# Designing an antibody Fv against ribosome-binding factor A

The target was bacterial ribosome-binding factor A: MSQRVQRVSELVKRELSMVLERHYRMDNAILTVHEVRATPDLKQCFAYVGIISTAGNEESIIEKLNKQRGAIQREVHKRIVMKNSPQIFFRLDKSVERGVKILNAIDNLPPPADPLPEGEEEPEMK

The starting Fv, with its heavy chain (HC) and light chain (LC) each numbered sequentially, was: VH: QVQLVQSGAEVKKPGSSVKVSCKASGGTSGSPVTSWVRQAPGQGLEYLGWIHLYSGVPKYNEKFKGRVTITADKSTSTAYMELSSLRSEDTAVYYCARFRQSSSSGEEGYDYWGQGTMVTVSS VL: DVVMTQSPLSLPVTLGQPASISCRSSQSLVAFLGETLLYWFQQRPGQSPRRLIYKASNRDSGVPDRFSGSGSGTDFTLKISRVEAEDVGVYYCMQSKTLINTFGQGTKLEIK

Co-folded model of the target and the binder:
Amino acid sequence: MSQRVQRVSELVKRELSMVLERHYRMDNAILTVHEVRATPDLKQCFAYVGIISTAGNEESIIEKLNKQRGAIQREVHKRIVMKNSPQIFFRLDKSVERGVKILNAIDNLPPPADPLPEGEEEPEMK
Amino acid sequence: QVQLVQSGAEVKKPGSSVKVSCKASGGTSGSPVTSWVRQAPGQGLEYLGWIHLYSGVPKYNEKFKGRVTITADKSTSTAYMELSSLRSEDTAVYYCARFRQSSSSGEEGYDYWGQGTMVTVSS
Amino acid sequence: DVVMTQSPLSLPVTLGQPASISCRSSQSLVAFLGETLLYWFQQRPGQSPRRLIYKASNRDSGVPDRFSGSGSGTDFTLKISRVEAEDVGVYYCMQSKTLINTFGQGTKLEIK
């Protein structure tokens, strides 16, 4: 991972964490941004969110966050000065649950790709 | 097929402590959060607190803060609830539970409860 | 604190007749993301509780069709369309809007 990609990832992680805490704080769940991974072209960021909830609705929370990502991105981008601000996509961080460490997942992060021929609704792979 | 299996019944004297275990068996399913609920004889359900199994982060009902300690051993999928400075009003059945709602990925909703652990506090 | 209030606390019912249990919360149970975090549990005599309804109106797997939940905001209802002998027990509503859940007092359903 280049130093620029790492710096962008860390910057987005910090600002995203502040936006979620300030504007998306929940009474029923604890959300923590564990990691952000920017793609090499800096067009996309994948935010890995840890969720603690007694309701078992962690996946539903991620789905709803992704439905609101446009508004969340606009708040994050107000705090970051970049020529092209990356798109942000949320994923549930399950590495702790399965004993898989985040570092192993980083080694397998795919590069940016053209849209899949099927399943055009999946912007997550970059 | 998943079961939550709790430790056996206990009789305790006032002022002592009790530690109840809750082990998941028969699978690897469910929320990583284990909740603790108690029920005094003839009474309703009362929520004590919970623990996130993998992070070890607990949360306690303020009513019991200072007397309840909830811990977890993720290597054995076991949660523990310890209640100290026992009083006669702590006589109850103590349950552990895990919950999951249905998800958009097609996973069905369910709940799992332990069989309950009777704790009797008497002099 | 979110206070959950059930009525009635005792509910004698004739077999085959409907039953209805009310639950009211001291504040709205609609979460930030729009989910209603209200649940119904059944506890048969001598058994652990079992969830019947999640998110106010969704039946858990294996729960008979005669059970239905309704309501929104602060007022909720559990209905049993035709009471059977196996329905004897205590019914609880529970909120999960806060990290520490709270239960209603329970409604004891009995066959008269």

All structures and binding outcomes described here were predicted by computation, and none was measured in an experiment.

## Step 1: HC Q101→N

For the HC Q101→N variant, predicted affinity fell relative to the starting design. The mutation kept an amide in CDR-H3 but shortened its reach by one methylene group. Neither Fv could be placed reliably on the target, so no contact explained the decline. The starting sequence remained the working design.

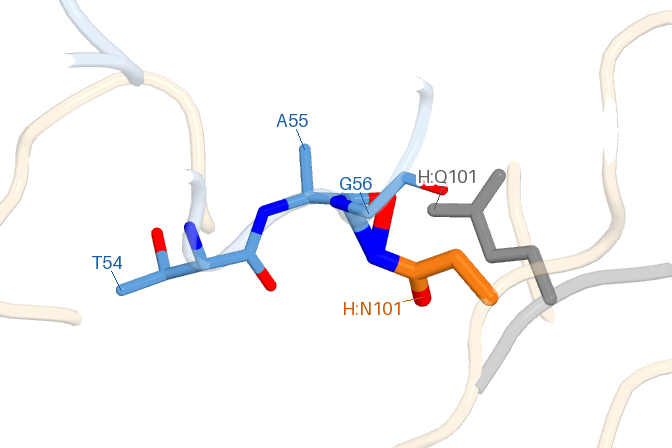
HC Q101→N is shown near target T54, A55 and G56 (blue), with the old side chain (gray) overlaid on the pose of the new one (orange). The close-ups each come from a single predicted structure, whose polar contacts are dashed; only those that persist from model to model count as bonds in the text.

## Step 2: HC S29→L

After HC S29→L, affinity was expected to decrease. A small hydroxyl side chain in CDR-H1 gave way to a larger hydrophobic one. The binding geometry was uncertain both before and after, which left the cause unknown, and serine was kept.

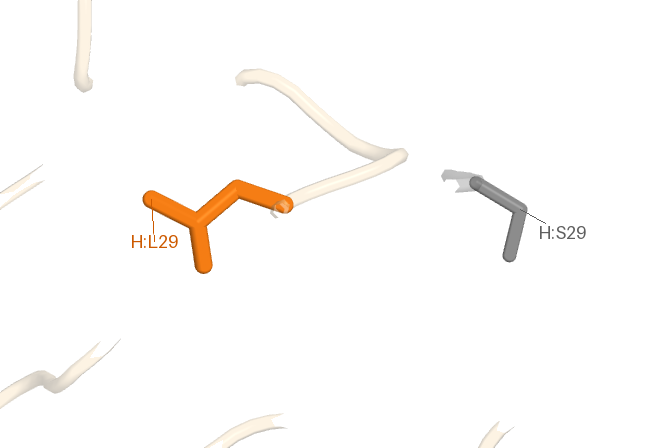
HC S29→L is shown with the earlier binder overlaid on the new pose and no target residue near enough to draw.

## Step 3: HC V33→S

Swapped into the working design, HC V33→S impaired predicted binding. It removed a branched, nonpolar group from CDR-H1, but with no dependable model of either complex, the loss could not be traced to a contact. Valine stayed.

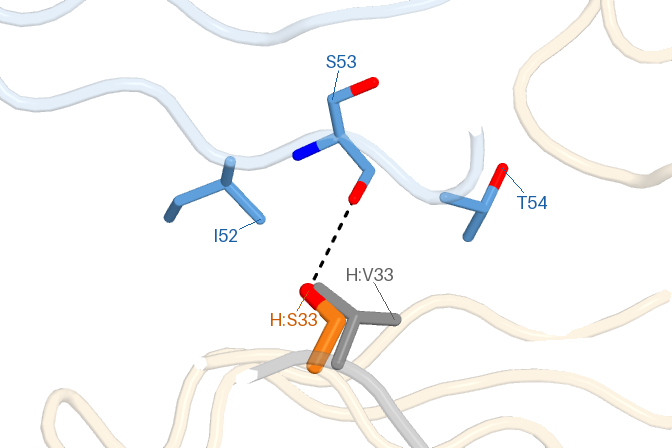
HC V33→S is shown beside target I52, S53 and T54.

## Step 4: LC F32→Q

With LC F32→Q, the computed affinity rose, and the Fv acquired a well-defined position on the target that it had lacked with phenylalanine. The new glutamine in CDR-L1 lay against target M26 and formed a hydrogen bond to target D27.

Glutamine offered methylene groups for packing and an amide for hydrogen bonding, a combination that probably suited this partly polar target loop better than a phenyl ring did. The variant became the working design.

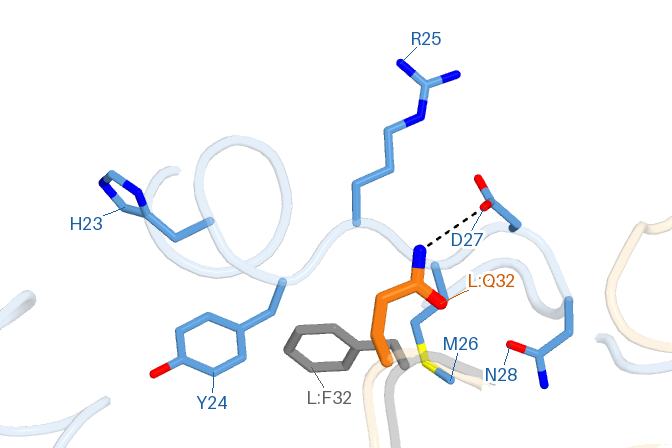
LC F32→Q is shown against target residues H23 through N28.

## Step 5: LC Q32→H

In the predictions, the LC Q32→H variant looked like a far worse binder than the working design. Glutamine had engaged target M26 and D27, whereas histidine left the Fv without a credible binding mode.

Although histidine could also form hydrogen bonds, its rigid ring may have held the polar atoms at an unsuitable distance or angle. Both rings, phenylalanine and histidine, had fared worse than the flexible amide, and glutamine was retained.

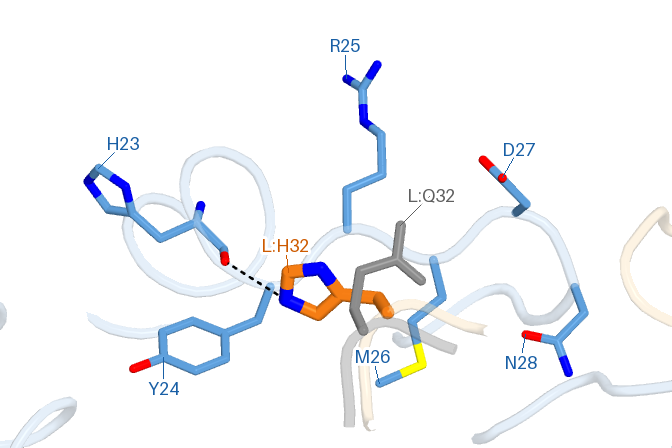
LC Q32→H is shown alongside target residues H23 through N28.

## Step 6: LC S96→M

Against the target, LC S96→M made for an essentially unchanged binder in the calculations. This CDR-L3 position exchanged a hydrogen bond to target T54 for packing against target A55.

Elsewhere, HC Q101 lost its hydrogen bond to the backbone of target A55, and LC L99 lost a backbone-to-backbone bond with target D27. A potentially repulsive approach between HC R100 and target K94 also disappeared. Gains and losses may have roughly cancelled, and the working design kept serine.

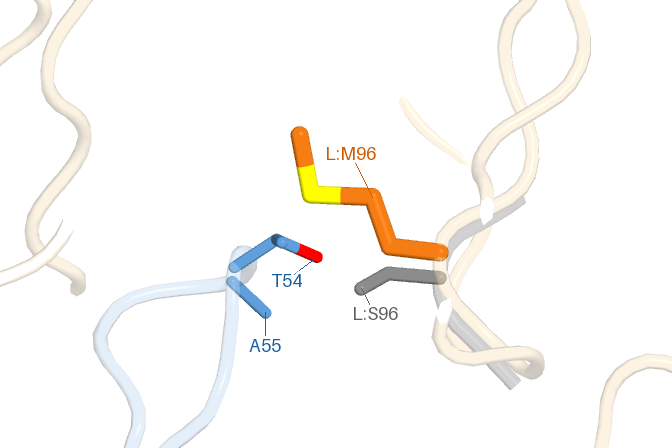
LC S96→M is shown with target T54 and A55.

## Step 7: HC V33→S

For the HC V33→S variant, now made in the presence of LC Q32, predicted affinity fell sharply. In the working design, this CDR-H1 valine rested against target T54, and with serine the complex no longer had a reliable arrangement.

Valine probably supplied a nonpolar surface beside the threonine that the smaller, more polar serine could not replace. The mutation was again discarded.

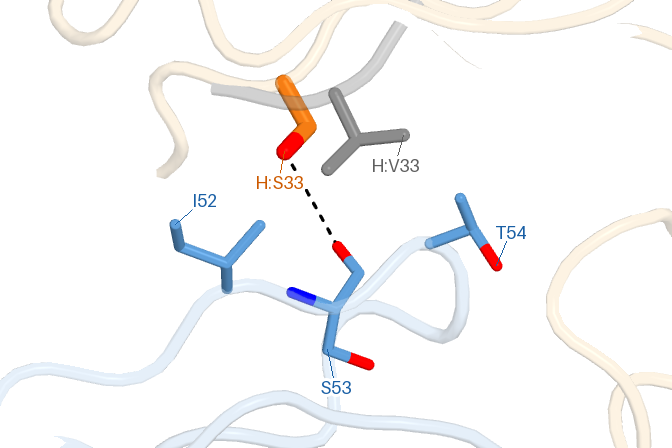
HC V33→S is shown next to target I52, S53 and T54.

## Step 8: LC S96→L

Following LC S96→L, affinity was expected to decrease. Leucine had no hydroxyl to preserve the serine's hydrogen bond to target T54, and the variant's placement became uncertain.

Size or loss of that bond seemed an incomplete explanation, since methionine had been tolerated. The branched leucine may have fitted less easily than a flexible, unbranched chain. Serine remained in place.

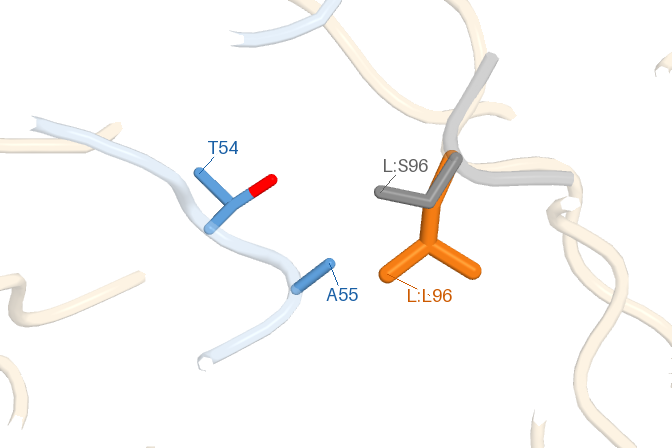
LC S96→L is shown near target T54 and A55.

## Step 9: HC S29→V / HC G30→N / LC S96→K / LC N101→H

Introduced together, HC S29→V / HC G30→N / LC S96→K / LC N101→H boosted predicted binding, and the Fv shifted on the target. In CDR-L3, both old residues had hydrogen-bonded to target T54. LC K96 now bonded to its backbone, while LC H101 kept a hydrogen bond and added packing against it. Lysine, unbranched and tipped with a donor, plausibly suited a site that had accepted methionine more readily than leucine.

In CDR-H1, neither old residue had made a stable contact. HC V29 only grazed target N104, and HC N30 remained unengaged.

Elsewhere, HC Y54 gained packing with target V100, HC E107 met target A55, and LC Q32 bonded to the backbone of target D27. HC R100 lost both a salt bridge to target E59 and its unfavorable proximity to target K94, while HC Q101 lost its bond to the backbone of target A55. No single mutation could be credited, and all four entered the working design.

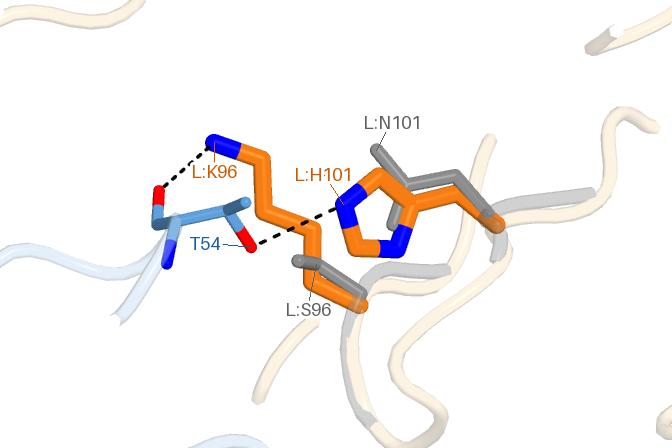
LC S96→K / LC N101→H is shown around target T54, with the earlier binder overlaid on the new pose.

## Step 10: HC S103→H / HC S105→H / LC L99→N / LC H101→Y

With HC S103→H / HC S105→H / LC L99→N / LC H101→Y, modelled affinity dropped steeply, and no trustworthy binding geometry remained. The two CDR-H3 serines had only brushed target E59 and G56, respectively. In CDR-L3, LC L99 had nestled against target N28, A29 and I30, and LC H101 had both bonded to and pressed against target T54.

Asparagine may have weakened the leucine's hydrophobic contact, while tyrosine or the new histidines may have crowded the interface. These effects could not be separated, and the whole set was dropped.

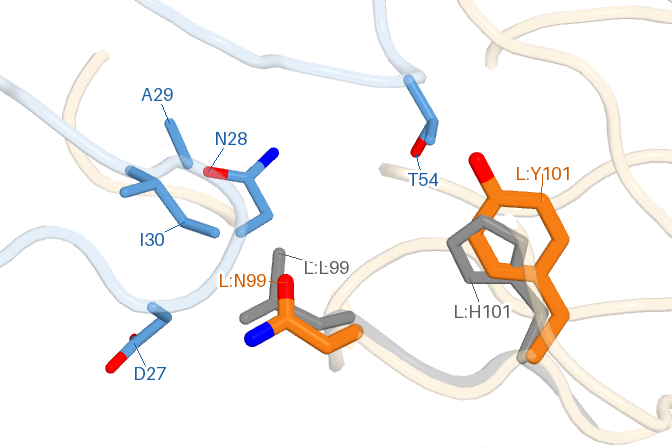
LC L99→N / LC H101→Y is shown with target D27 through I30 and T54, with the variant overlaid on the earlier pose.

## Step 11: HC N30→G

The HC N30→G variant was predicted to be a worse binder than the working design. This reversion isolated one mutation from step 9 and supported keeping asparagine, although neither residue made a lasting contact with the target.

HC Y54 moved its packing from target V100 to G99, and LC L37 replaced HC E107 against target A55. LC E35 also lost a hydrogen bond to target N57. Glycine may have acted indirectly by loosening CDR-H1, and asparagine was kept.

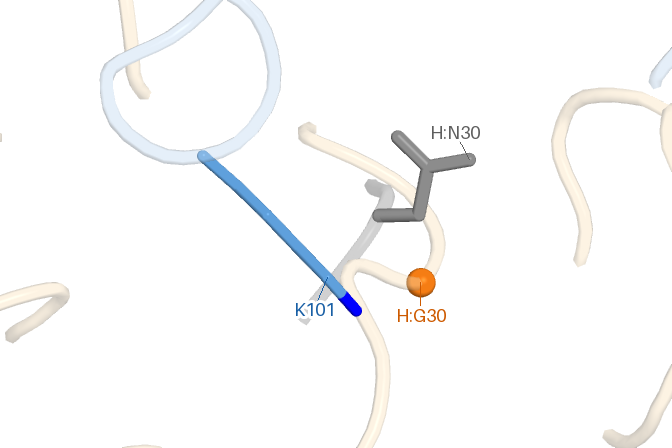
HC N30→G is shown with target K101.

## Step 12: HC E107→S

Against the target, HC E107→S made for a worse predicted binder. The CDR-H3 glutamate had leaned against target A55, whereas serine found no consistent partner. The Fv shifted, and LC K55 lost its hydrogen bond to the backbone of target A55.

New packing of LC L33 with target M26 and LC L37 with target A55 apparently did not compensate. Glutamate's longer reach may have helped position this target loop, and it stayed in the working design.

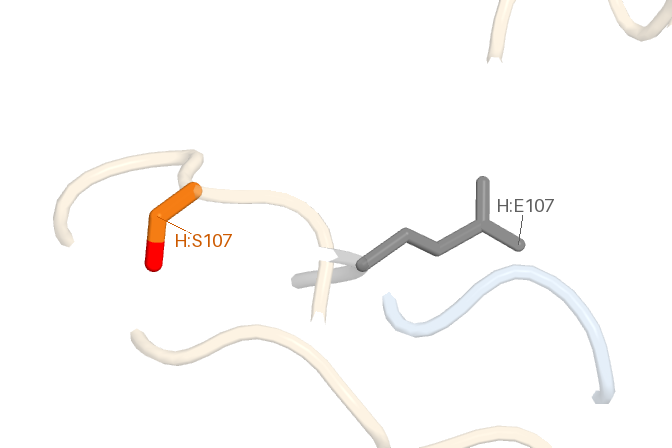
HC E107→S is shown with the earlier binder superimposed on the new pose and no target residue within drawing range.

## Step 13: HC L53→P / HC Q101→S / HC S103→P / LC L33→F

For the HC L53→P / HC Q101→S / HC S103→P / LC L33→F variant, computed affinity fell greatly, and the Fv could no longer be positioned with confidence. HC L53 in CDR-H2 had made only glancing contact with target V100, as had HC Q101 and HC S103 in CDR-H3 with target S53 and E59. LC L33 in CDR-L1, however, had sat against target N57 and the helical residues S60, I61 and K64.

A flat, bulkier phenylalanine may have matched that surface poorly, or the prolines may have distorted their loops. The cause remained unresolved, and none of the mutations was retained.

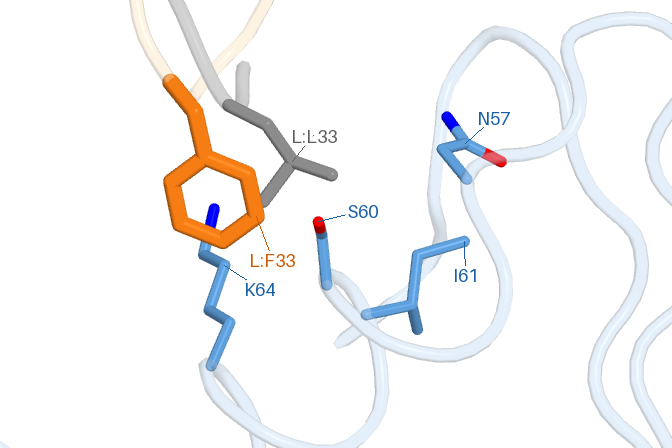
LC L33→F is shown against target N57, S60, I61 and K64, with the variant superimposed on the earlier pose.

## Step 14: LC K97→A

After LC K97→A, affinity was expected to decrease. The CDR-L3 lysine had lain against target D27, while alanine only skimmed target D27 and N28. LC Q32 lost its packing with target M26 and its bond to the backbone of target R25, and HC E107 left target A55.

In return, HC H52 met target V96, LC L37 met target A55, and LC L99 formed a backbone-to-backbone bond with target D27. These gains seemed insufficient, perhaps because a long, positive side chain better complemented the loop around that aspartate. Lysine was kept.

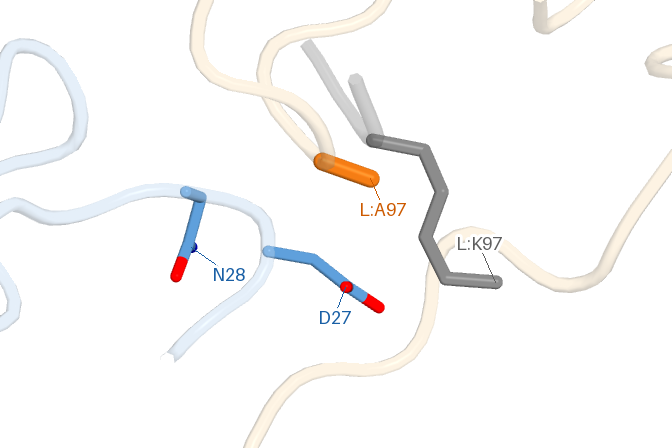
LC K97→A is shown beside target D27 and N28.

## Step 15: HC P32→D / HC Q101→D

Swapped into the working design, HC P32→D / HC Q101→D greatly boosted predicted binding. In CDR-H3, glutamine had scarcely reached target S53, whereas aspartate formed a backbone-to-backbone hydrogen bond with target T54 and packed against target A55. At HC position 32 in CDR-H1, neither residue held a stable target contact.

The Fv shifted, bringing HC R100 against target T54, HC S103 against target G56 and LC Q32 against target D27. HC Y54 gave up packing with target E97 and V100, as did HC E107 with target A55.

Because the new hydrogen bond used main-chain atoms, the benefit may have come from loop conformation more than from charge pairing. Neither mutation was tested alone, and the similarly sized asparagine had been unfavorable at HC position 101 in the starting sequence. Both aspartates were carried forward.

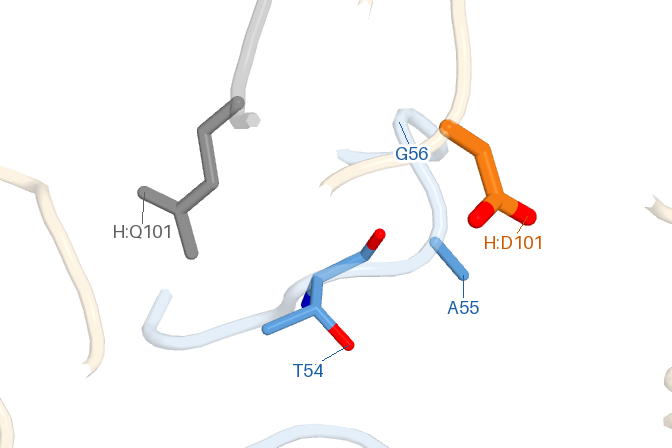
HC Q101→D is shown near target T54, A55 and G56, with the earlier binder overlaid on the new pose.

## The final design and what the predictions favored

Step 15 gave the best design overall, with a confidently modelled interface and far better predicted binding than the start. It carried HC S29→V / G30→N / P32→D / Q101→D and LC F32→Q / S96→K / N101→H.

Its sequence was: VH: QVQLVQSGAEVKKPGSSVKVSCKASGGTVNSDVTSWVRQAPGQGLEYLGWIHLYSGVPKYNEKFKGRVTITADKSTSTAYMELSSLRSEDTAVYYCARFRDSSSSGEEGYDYWGQGTMVTVSS VL: DVVMTQSPLSLPVTLGQPASISCRSSQSLVAQLGETLLYWFQQRPGQSPRRLIYKASNRDSGVPDRFSGSGSGTDFTLKISRVEAEDVGVYYCMQKKTLIHTFGQGTKLEIK

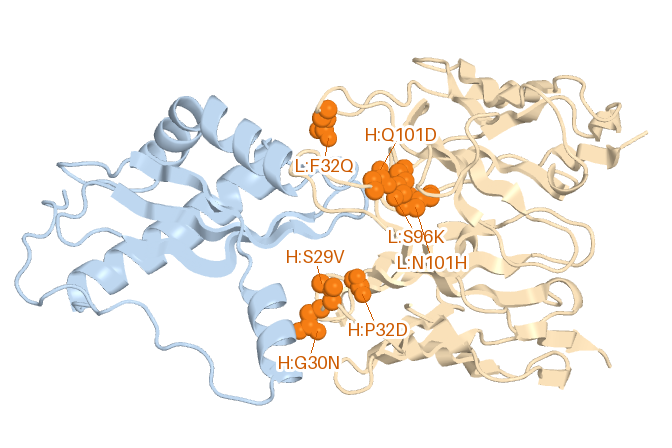
The final complex is shown with the target in pale blue, the binder in pale orange and the side chains that differ from the start as orange spheres.

The predictions favored a binder that gripped two target loops, largely through hydrogen bonds to their backbones and close packing. At target R25 to A29, they preferred a flexible amide at LC position 32, the only single mutation to improve predicted binding, and lysine over alanine at LC position 97. At target S53 to G56, they favored nonpolar HC V33 beside hydrogen-bonding partners: HC R100, HC D101, LC K55 and the unbranched LC K96. HC R100 also formed a salt bridge with target E58.

Hydrophobic and aromatic side chains surrounded these polar contacts. LC L33 bridged target M26 and the surface from N57 to K64, while LC L99 covered target N28 to I30. HC W50, H52 and V57 gathered around target I52, and HC Y54 lay against target V96.

The predictions disfavored phenylalanine or histidine at LC position 32, leucine at LC position 96, serine at HC positions 33 and 107, and glycine at HC position 30. The preference for HC E107 predated the last shift, which left it near the like charge of target E97. Loop prolines and replacements for LC L33 or L99 also warranted caution, although they were tried only alongside other mutations.